The target is a YgjP-like metallopeptidase domain-containing protein from Cytophagales.

Target sequence: MSSSFLRLTSVNLHIDGIGKVLFERSDKAKRLSISVRPLKGVRVAVPPHISFEKAEQLIYTKADWIKEHQARMQQQEQQVTVYDHNSEFKTKYHTLRLLTHARYDMRCVIENGYINVFYPAFKEVNDTDVQKFIRKSIEEAYRKEAKQYLPERVAYFADKFGFEYQSVFIKNAKSRWGSCSHMNNINLNLHLMRLPDALCDYVILHELAHTVEKNHGPRFWSLLDSVCGNARALDKKLKAYRISIF

Starting minibinder: VPEVEEEIDELGLRLLLIRFRNKNGFEVAYLIIYFLGDDDDEDEIELYDDDDGDDYQRFRYRFQRV

This is the structural model for those sequences.
């Protein structure tokens, strides 16, 4: 087998006017495809019968489309927080602290009102892997806070408005703020801890209303309005928040 | 539900343009290139539905007959 056929299953190439593009061999792909995804950049899936050289040539012919969607991607990426030593980031019950240590690994210790993130002294705080670990550490703090706060809030509203439910579970779903099962289990996203109190309450009431009205029909919205007021306005405000961008 | 458009480019290649919001709430875009001789009436495309690449949806598209 020649060395050229074994050399690369993926490669990053600089494409003039676009920047870094990942070319990846895809045995499953029938067609050449270009994807532009926030935080992942521009990727070309190259099927087995197309060389990387041919794929590169085709990419130049699609540069305008790529640039347009890179701009949209970059706009979404600008909403992602970069945490550094100048950040005064706080959650409901914790304050973020970023510390270096001599070890090669990263560690998180959540205690005494602090999220203590330790990262290797030889790394920069802005390094992608450090930022990813900081976000995971913040999520663990949100999980602890959510487990303390959300079940009591659900119980408060259920008592106030006469809802009945089985249990509350804290989840980290990527696509939804909450759900209600057929057995009336209330699932709530730990990221509710990022919302203003009024919107967090709205999500809780939304899921409690599902213990009575299982579908988003007129009866559901009428019930929800009766317990939270202008539900449509609250739902619109909620759509401005993103679960995965923090 | 993905937004889909068809185009014929300056080289005569058929393009499928797809935009959707993935499970993480990000807007994602795909451009699929069909070479001459790729005359299938429909295609099934894997669209990554999260940022980690561990999850995807299979999107089935039927081309309009001319």
């Amino acid at each position: 087998m020649s060395s050229s056929f074994l050399r690369l299953t993926s490669v990053n190439l600089h494409i003039d006017g676009i920047g870094k593009v990942l070319f990846e061999r895809s045995d499953k792909a029938k067609r050449l495809s270009i994807s532009v995804r926030p935080l992942k950049g521009v990727r070309v899936a190259v099927p087995p019968h197309i060389s990387f050289e041919k794929a590169e040539q085709l990419i130049y012919t699609k540069a305008d489309w790529i640039k347009e969607h890179q701009a949209r991607m970059q706009q979404q990426e600008q909403q992602v927080t970069v945490y550094d030593h100048n950040s005064e980031f706080k959650t409901k019950y914790h304050t973020l602290r970023l510390l270096t240590h001599a070890r090669y690994d990263m560690r998180c210790v959540i205690e005494n009102g602090y999220i203590n993130v330790f990262y290797p002294a030889f790394k920069e705080v802005n390094d992608t892997d450090v930022q990813k670990f900081i976000r995971k550490s913040i999520e663990e703090a949100y999980r602890k806070e959510a487990k303390q706060y959300l079940p009591e809030r659900v119980a408060y509203f259920a008592d106030k408005f006469g809802f009945e439910y089985q249990s509350v579970f804290i989840k980290n779903a990527k696509s939804r703020w909450g759900s209600c099962s057929h057995m009336n289990n209330i699932n709530l996203n730990l990221h509710l801890m990022r919302l203003p109190d009024a919107l967090c309450d709205y999500v809780i009431l939304h899921e409690l209303a599902h213990t009575v009205e299982k579908n988003h029909g007129p009866r559901f919205w009428s019930l929800l309005d009766s317990v939270c007021g202008n539900a449509r306005a609250l739902d619109k405000k909620l759509k401005a928040y993103r679960i995965s961008i923090f | 539900v993905p937004e889909v458009e068809e185009e014929i480019d300056e080289l005569g290649l058929r393009l499928l343009l797809i935009r959707f919001r993935n499970k993480n709430g990000f807007e994602v875009a795909y451009l699929i290139i069909y070479f001459l001789g790729d005359d299938d009436d429909e295609d099934e495309i894997e669209l990554y539905d999260d940022d980690d690449g561990d999850d995807y949806q299979r999107f089935r598209y039927r081309f309009q007959r001319v």

All structures and binding outcomes here are computed predictions, not measurements.

## Step 1: Y30W

Binder Y30, on strand 3, rests against target S35. If Y30W is built into this binder, the target is predicted to find it an essentially unchanged partner. W30 keeps that contact and reaches target S33, while a few contacts elsewhere lapse. Either aromatic ring seems to serve, and the starting design remains the incumbent.

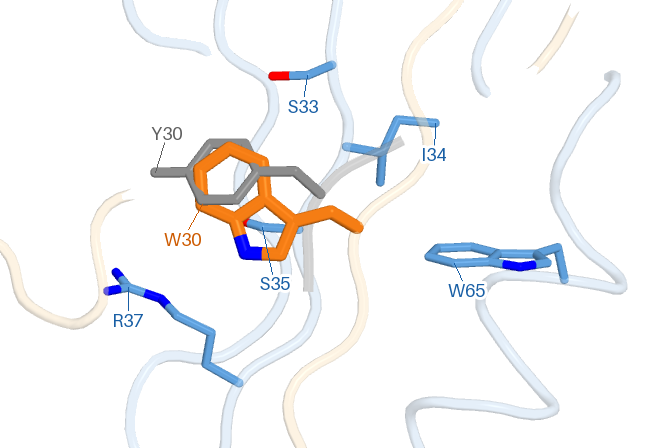
Y30W, with the old side chain gray, the new one orange, and target S33, I34, S35, R37 and W65 blue. Here and below, any dashes link polar atoms that lie close in one sampled model; only those that persist from model to model count as bonds in the text.

## Step 2: L17A and Y48D

Binder L17, on strand 2, lies against target W65, while Y48, on strand 4, grazes target R37 and R43. After L17A and Y48D, the binder is predicted to hold on far more loosely than the incumbent does. No reliable pose emerges. Stripping hydrophobic cover from the tryptophan may be costly, but neither mutation is isolated.

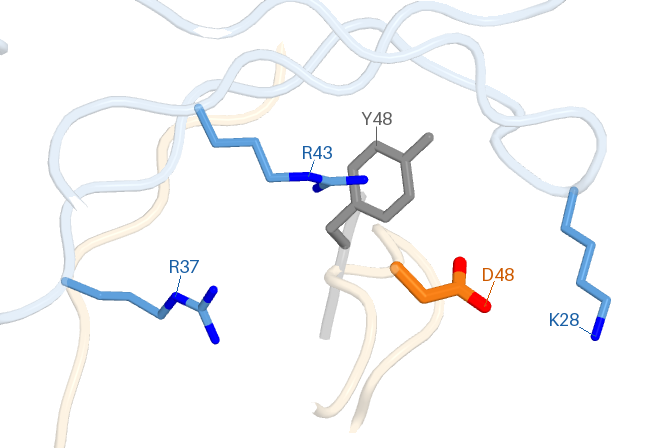
Y48D with target K28, R37 and R43.

## Step 3: Y56F and R65K

Binder Y56, on strand 5, only brushes target K28, and binder loop residue R65 has no stable partner on the target. With Y56F and R65K, predicted binding is up on the incumbent, and both are carried forward. Neither new residue touches the target consistently, so the contacts do not explain the gain.

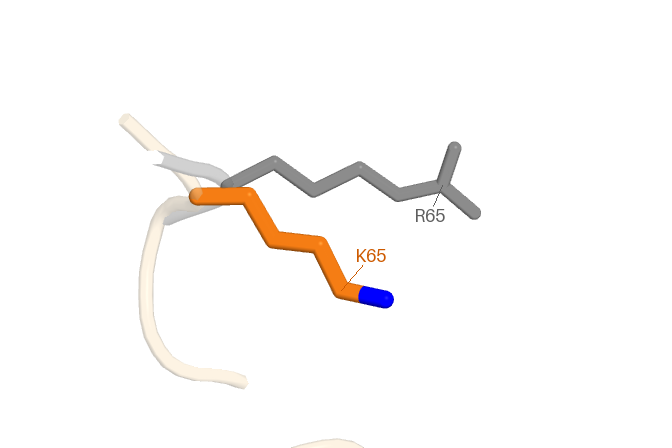
R65K, with no target residue near enough to draw.

## Step 4: D9N and E27K

Binder D9, on strand 1, forms a salt bridge with target K62, and E27, on strand 3, has a backbone hydrogen bond with target Q76. Together, D9N and E27K seem to hurt predicted binding badly. The variant cannot be placed with confidence. Both mutations make the binder less negative, which probably suits this lysine- and arginine-rich surface poorly.

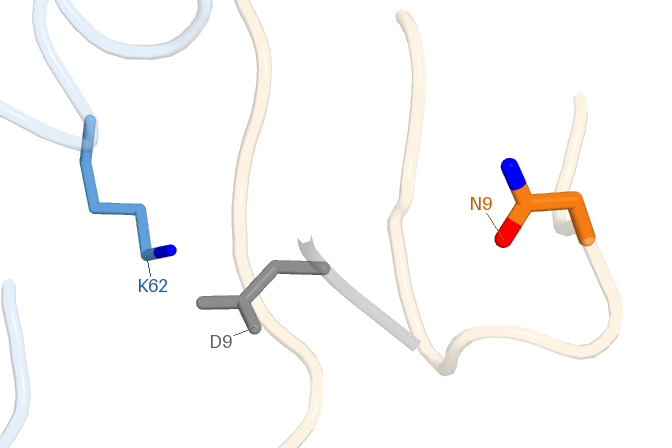
D9N with target K62, overlaid on the earlier pose.

## Step 5: A29F and D38Y

Binder A29, on strand 3, pairs its backbone with target V36 and nestles against target W65 and H69. Binder D38, in a loop, touches target R31. Placed in the incumbent, A29F and D38Y shift modelled binding very unfavorably. No dependable complex results. The phenyl ring may crowd the target helix, or the lost acid may matter.

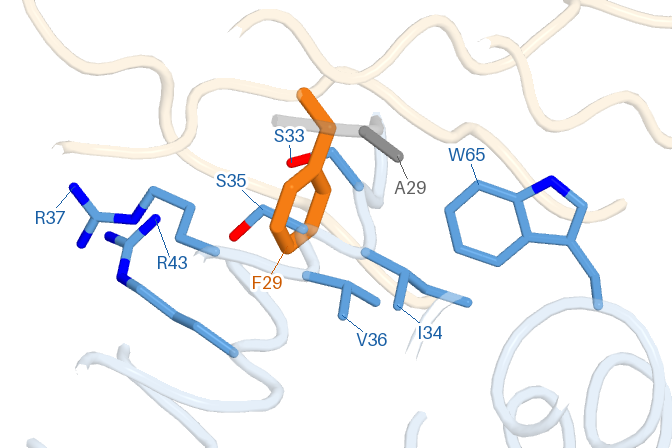
A29F overlaid on the earlier pose, with target S33 through R37, R43 and W65.

## Step 6: A29I

Binder A29, whose methyl group meets target W65 and H69, now changes alone. Should A29I be adopted, the target is expected to be held far more weakly. I29 keeps alanine's contacts and adds target M73, but binder N24, G25 and Y48 lose contacts. A bulky, branched side chain probably fits poorly against the helix.

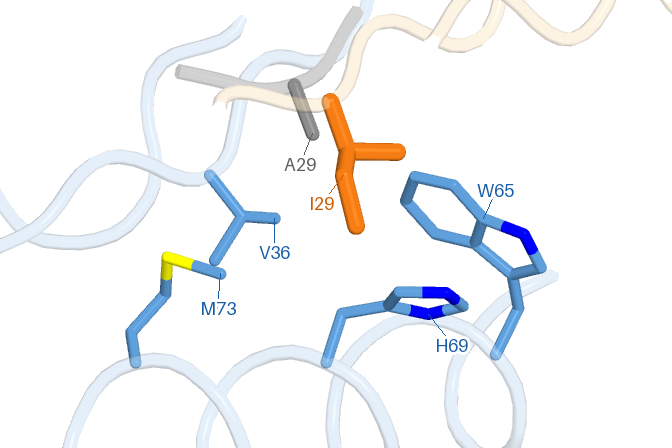
A29I with target V36, W65, H69 and M73.

## Step 7: D51W

Binder loop residue D51 makes a backbone hydrogen bond with target K40. If D51W is introduced, the target is predicted to find the binder much the same partner, so the incumbent stays. W51 leans on target R37 and the pose moves, with binder E7 replacing D9 in the salt bridge to target K62. Gains and losses apparently cancel.

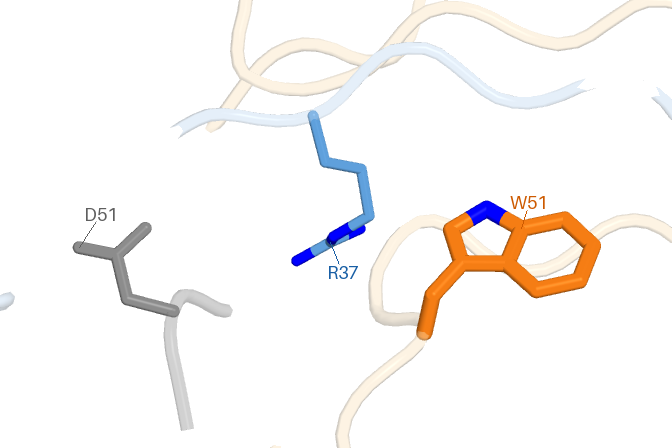
D51W with target R37, the old binder overlaid on the new pose.

## Step 8: D38T and D50A

In the binder's loops, D38 touches target R31 and D50 has a backbone hydrogen bond with target R37. After D38T and D50A, the modelled hold is far looser than the incumbent's. The pose is too uncertain to read. Removing acids beside basic target residues is a plausible cause, though each mutation's share is unknown.

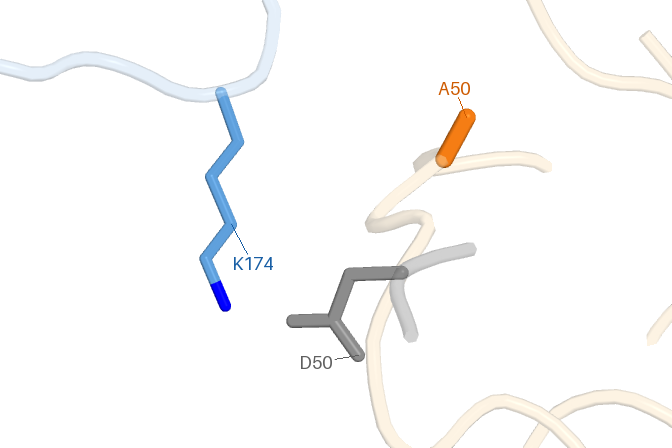
D50A with target K174, overlaid on the earlier pose.

## Step 9: I33R

Binder I33, on strand 3, pairs backbones with target L32 and sits against target L32 and K62. With I33R, computed binding is sharply down on the incumbent. No convincing pose remains. Arginine likely spoils the nonpolar packing while bringing a positive charge up to the lysine.

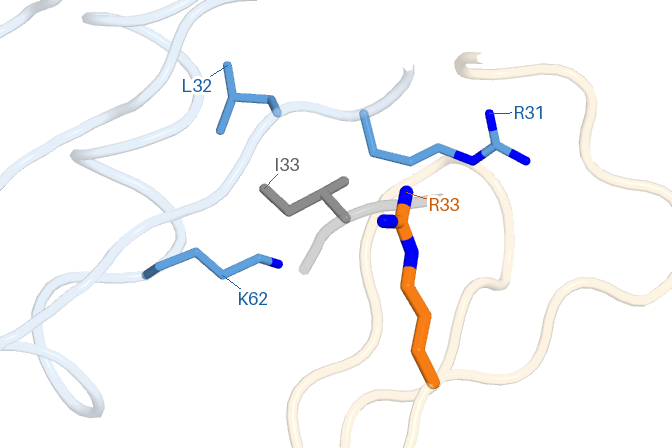
I33R overlaid on the earlier pose, with target R31, L32 and K62.

## Step 10: L36P

Binder L36, in the loop after strand 3, makes no lasting target contact. The L36P change seems to help predicted binding, and it joins the incumbent. P36 makes no lasting contact either, and binder G25 loses its hydrogen bond to target R242. The contacts offer no explanation, although proline may usefully stiffen the loop.

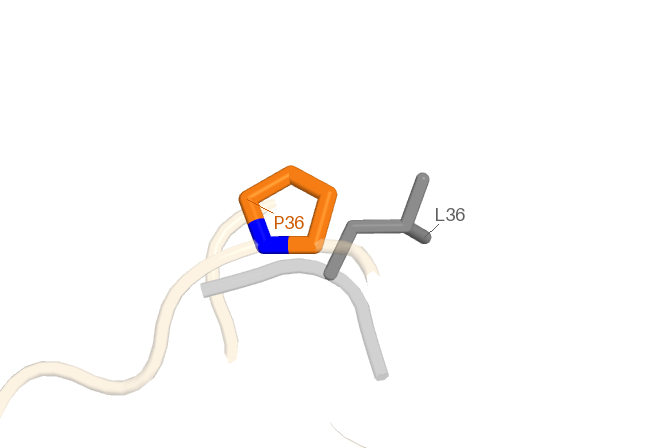
L36P, the old binder overlaid on the new pose, with no target residue in range.

## Step 11: Y30E

The ring of binder Y30 still lies against target S35. Placed in the incumbent, Y30E shifts predicted binding strongly for the worse. There is no trustworthy pose to inspect. Since tryptophan is tolerated, this position probably needs a broad aromatic surface, which a negative charge cannot replace even on a basic target.

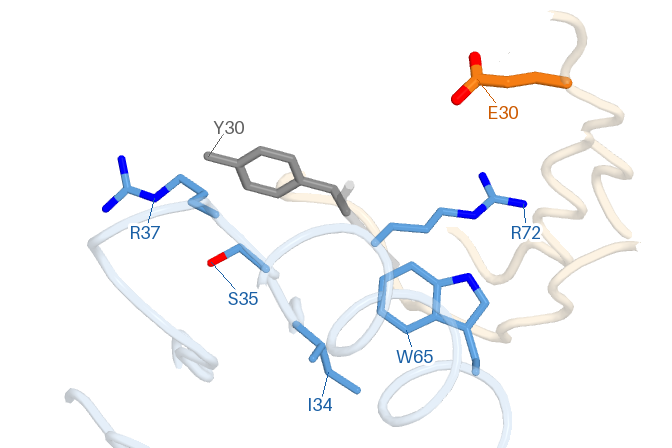
Y30E overlaid on the earlier pose, with target I34, S35, R37, W65 and R72.

## Step 12: A29P

Binder A29 pairs with target V36 and touches target W65 and H69. Should A29P be adopted, the target is expected to be held about equally tightly, so alanine stays. P29 retains these contacts, including the backbone bond, presumably through its carbonyl since proline has no amide hydrogen. Nearby contacts reshuffle, but the compact ring appears to fit.

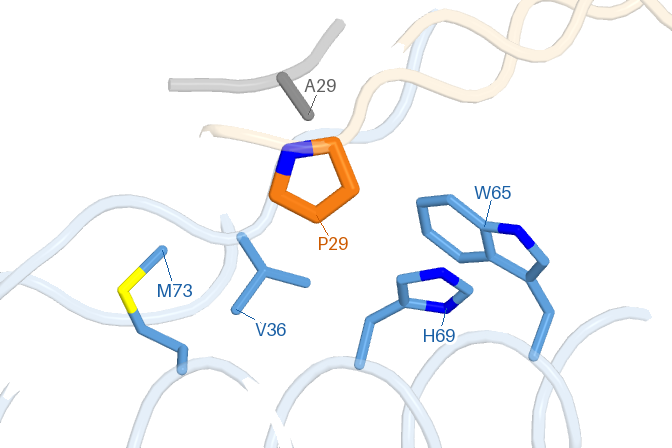
A29P with target V36, W65, H69 and M73.

## Step 13: L31H

Binder L31, on strand 3, bonds to the backbone of target I34 and tucks among target I34, K62 and W65. If L31H is engineered in, the target is predicted to find the binder a far looser partner. H31 keeps the same neighbors, but the pose shifts and binder L15 leaves target K62. A polar ring probably suits this largely nonpolar niche poorly.

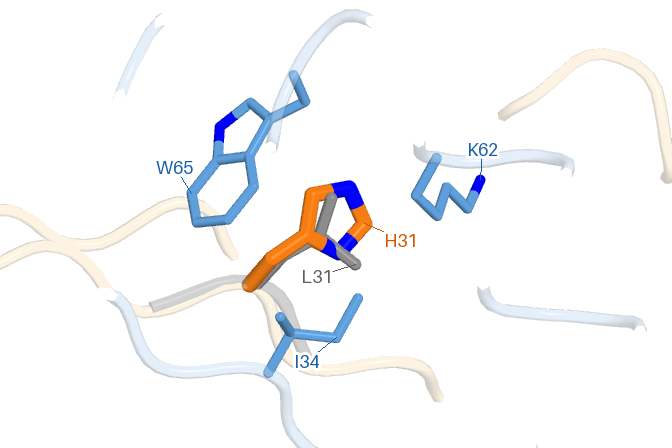
L31H with target I34, K62 and W65.

## Step 14: L31Y

The same binder leucine, lodged among target I34, K62 and W65, becomes tyrosine. After L31Y, the binder is modelled as holding on more loosely than the incumbent does. Y31 preserves leucine's contacts, while binder Y48 parts from target R37. The penalty is milder than histidine's, perhaps because tyrosine offers more nonpolar surface, though neither ring matches leucine's shape.

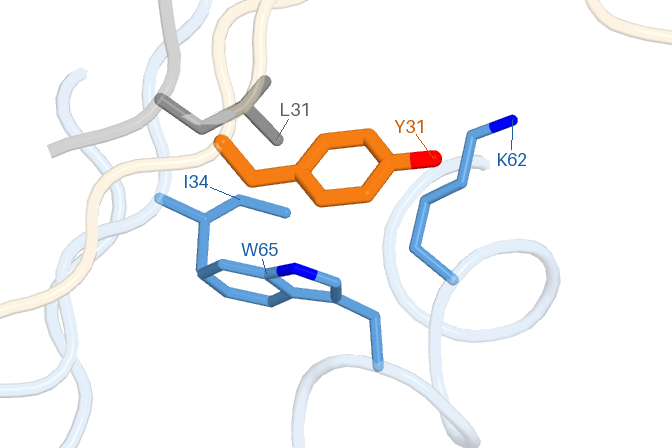
L31Y with target I34, K62 and W65.

## Step 15: Y48P

In the incumbent, binder Y48 rests on target R37 from strand 4. With Y48P, predicted binding is up, and the mutation is kept. P48 only skims that arginine, so direct contact does not account for the gain. An effect on the binder's backbone shape is possible.

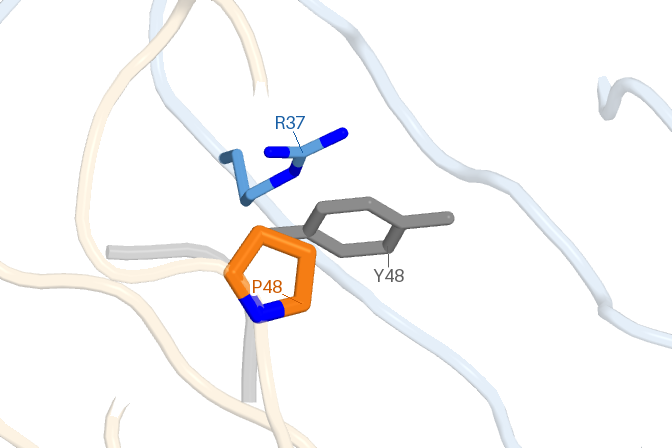
Y48P with target R37, the old binder overlaid on the new pose.

## Step 16: A29S

Binder A29 still faces target W65 and H69 and pairs with target V36. The A29S change seems to do little to predicted binding and is not kept. S29 maintains those contacts and adds a hydrogen bond to target H69. Small size appears to matter more here than the extra bond.

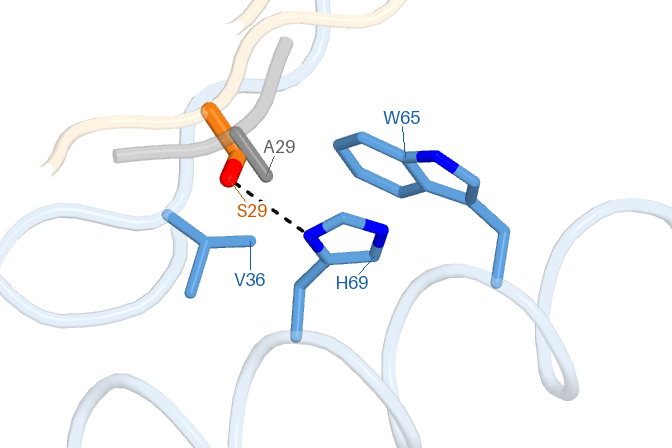
A29S with target V36, W65 and H69.

## Step 17: F26D and A29V

Binder F26, on strand 3, covers target P38, L39, V80 and I245, while A29 adjoins target V36, W65 and H69. Placed in the incumbent, F26D and A29V shift computed binding very unfavorably. D26 retains only target P38, and V29 reaches target M73, as isoleucine does. Both lost hydrophobic packing and crowding by the branched valine may contribute.

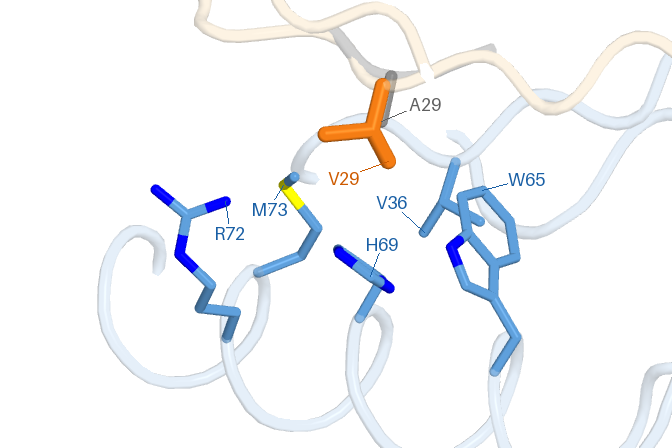
A29V with target V36, W65, H69, R72 and M73, the old binder overlaid on the new pose.

## The final design

The best design carries L36P, Y48P, Y56F and R65K. Its interface is confidently modelled, and its predicted binding is far better than the starting design's.

Final sequence: VPEVEEEIDELGLRLLLIRFRNKNGFEVAYLIIYFPGDDDDEDEIELPDDDDGDDFQRFRYRFQKV

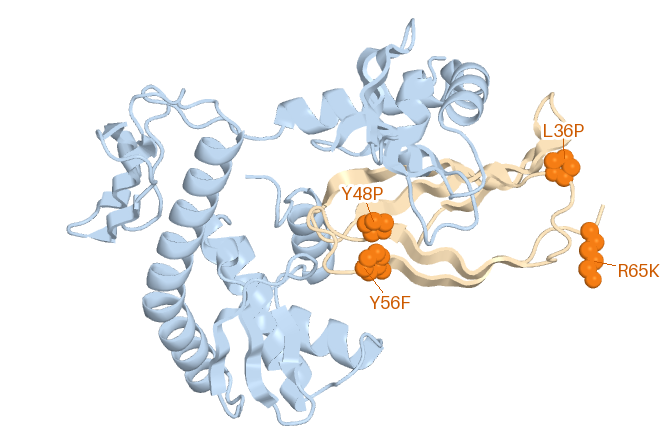
The whole final complex, with the target pale blue, the binder pale orange and side chains that differ from the start as orange spheres.

## What the target wants

The predictions favor a binder whose strand 3 pairs with the target's backbone, joining binder positions 29, 31 and 33 to target V36, I34 and L32. Along that strand they favor a compact residue at 29 (alanine, serine or proline), an aromatic at 30, leucine at 31 and a hydrophobic residue such as isoleucine at 33.

Evidence from paired mutations, which is less certain, supports keeping binder L17 against target W65 and binder F26 on its hydrophobic patch. It also supports the surrounding acids, with binder D9, D38 and D50 meeting target K62, R31 and K174 in the final model.

The predicted gains all arise outside the pairing strand, from prolines at binder positions 36 and 48 and from Y56F with R65K, and new contacts explain none of them. On the binder, the predictions argue against bulky or branched residues at 29, glutamate at 30, polar rings at 31, arginine at 33 and, more tentatively, removing the acids that meet the target's basic side chains.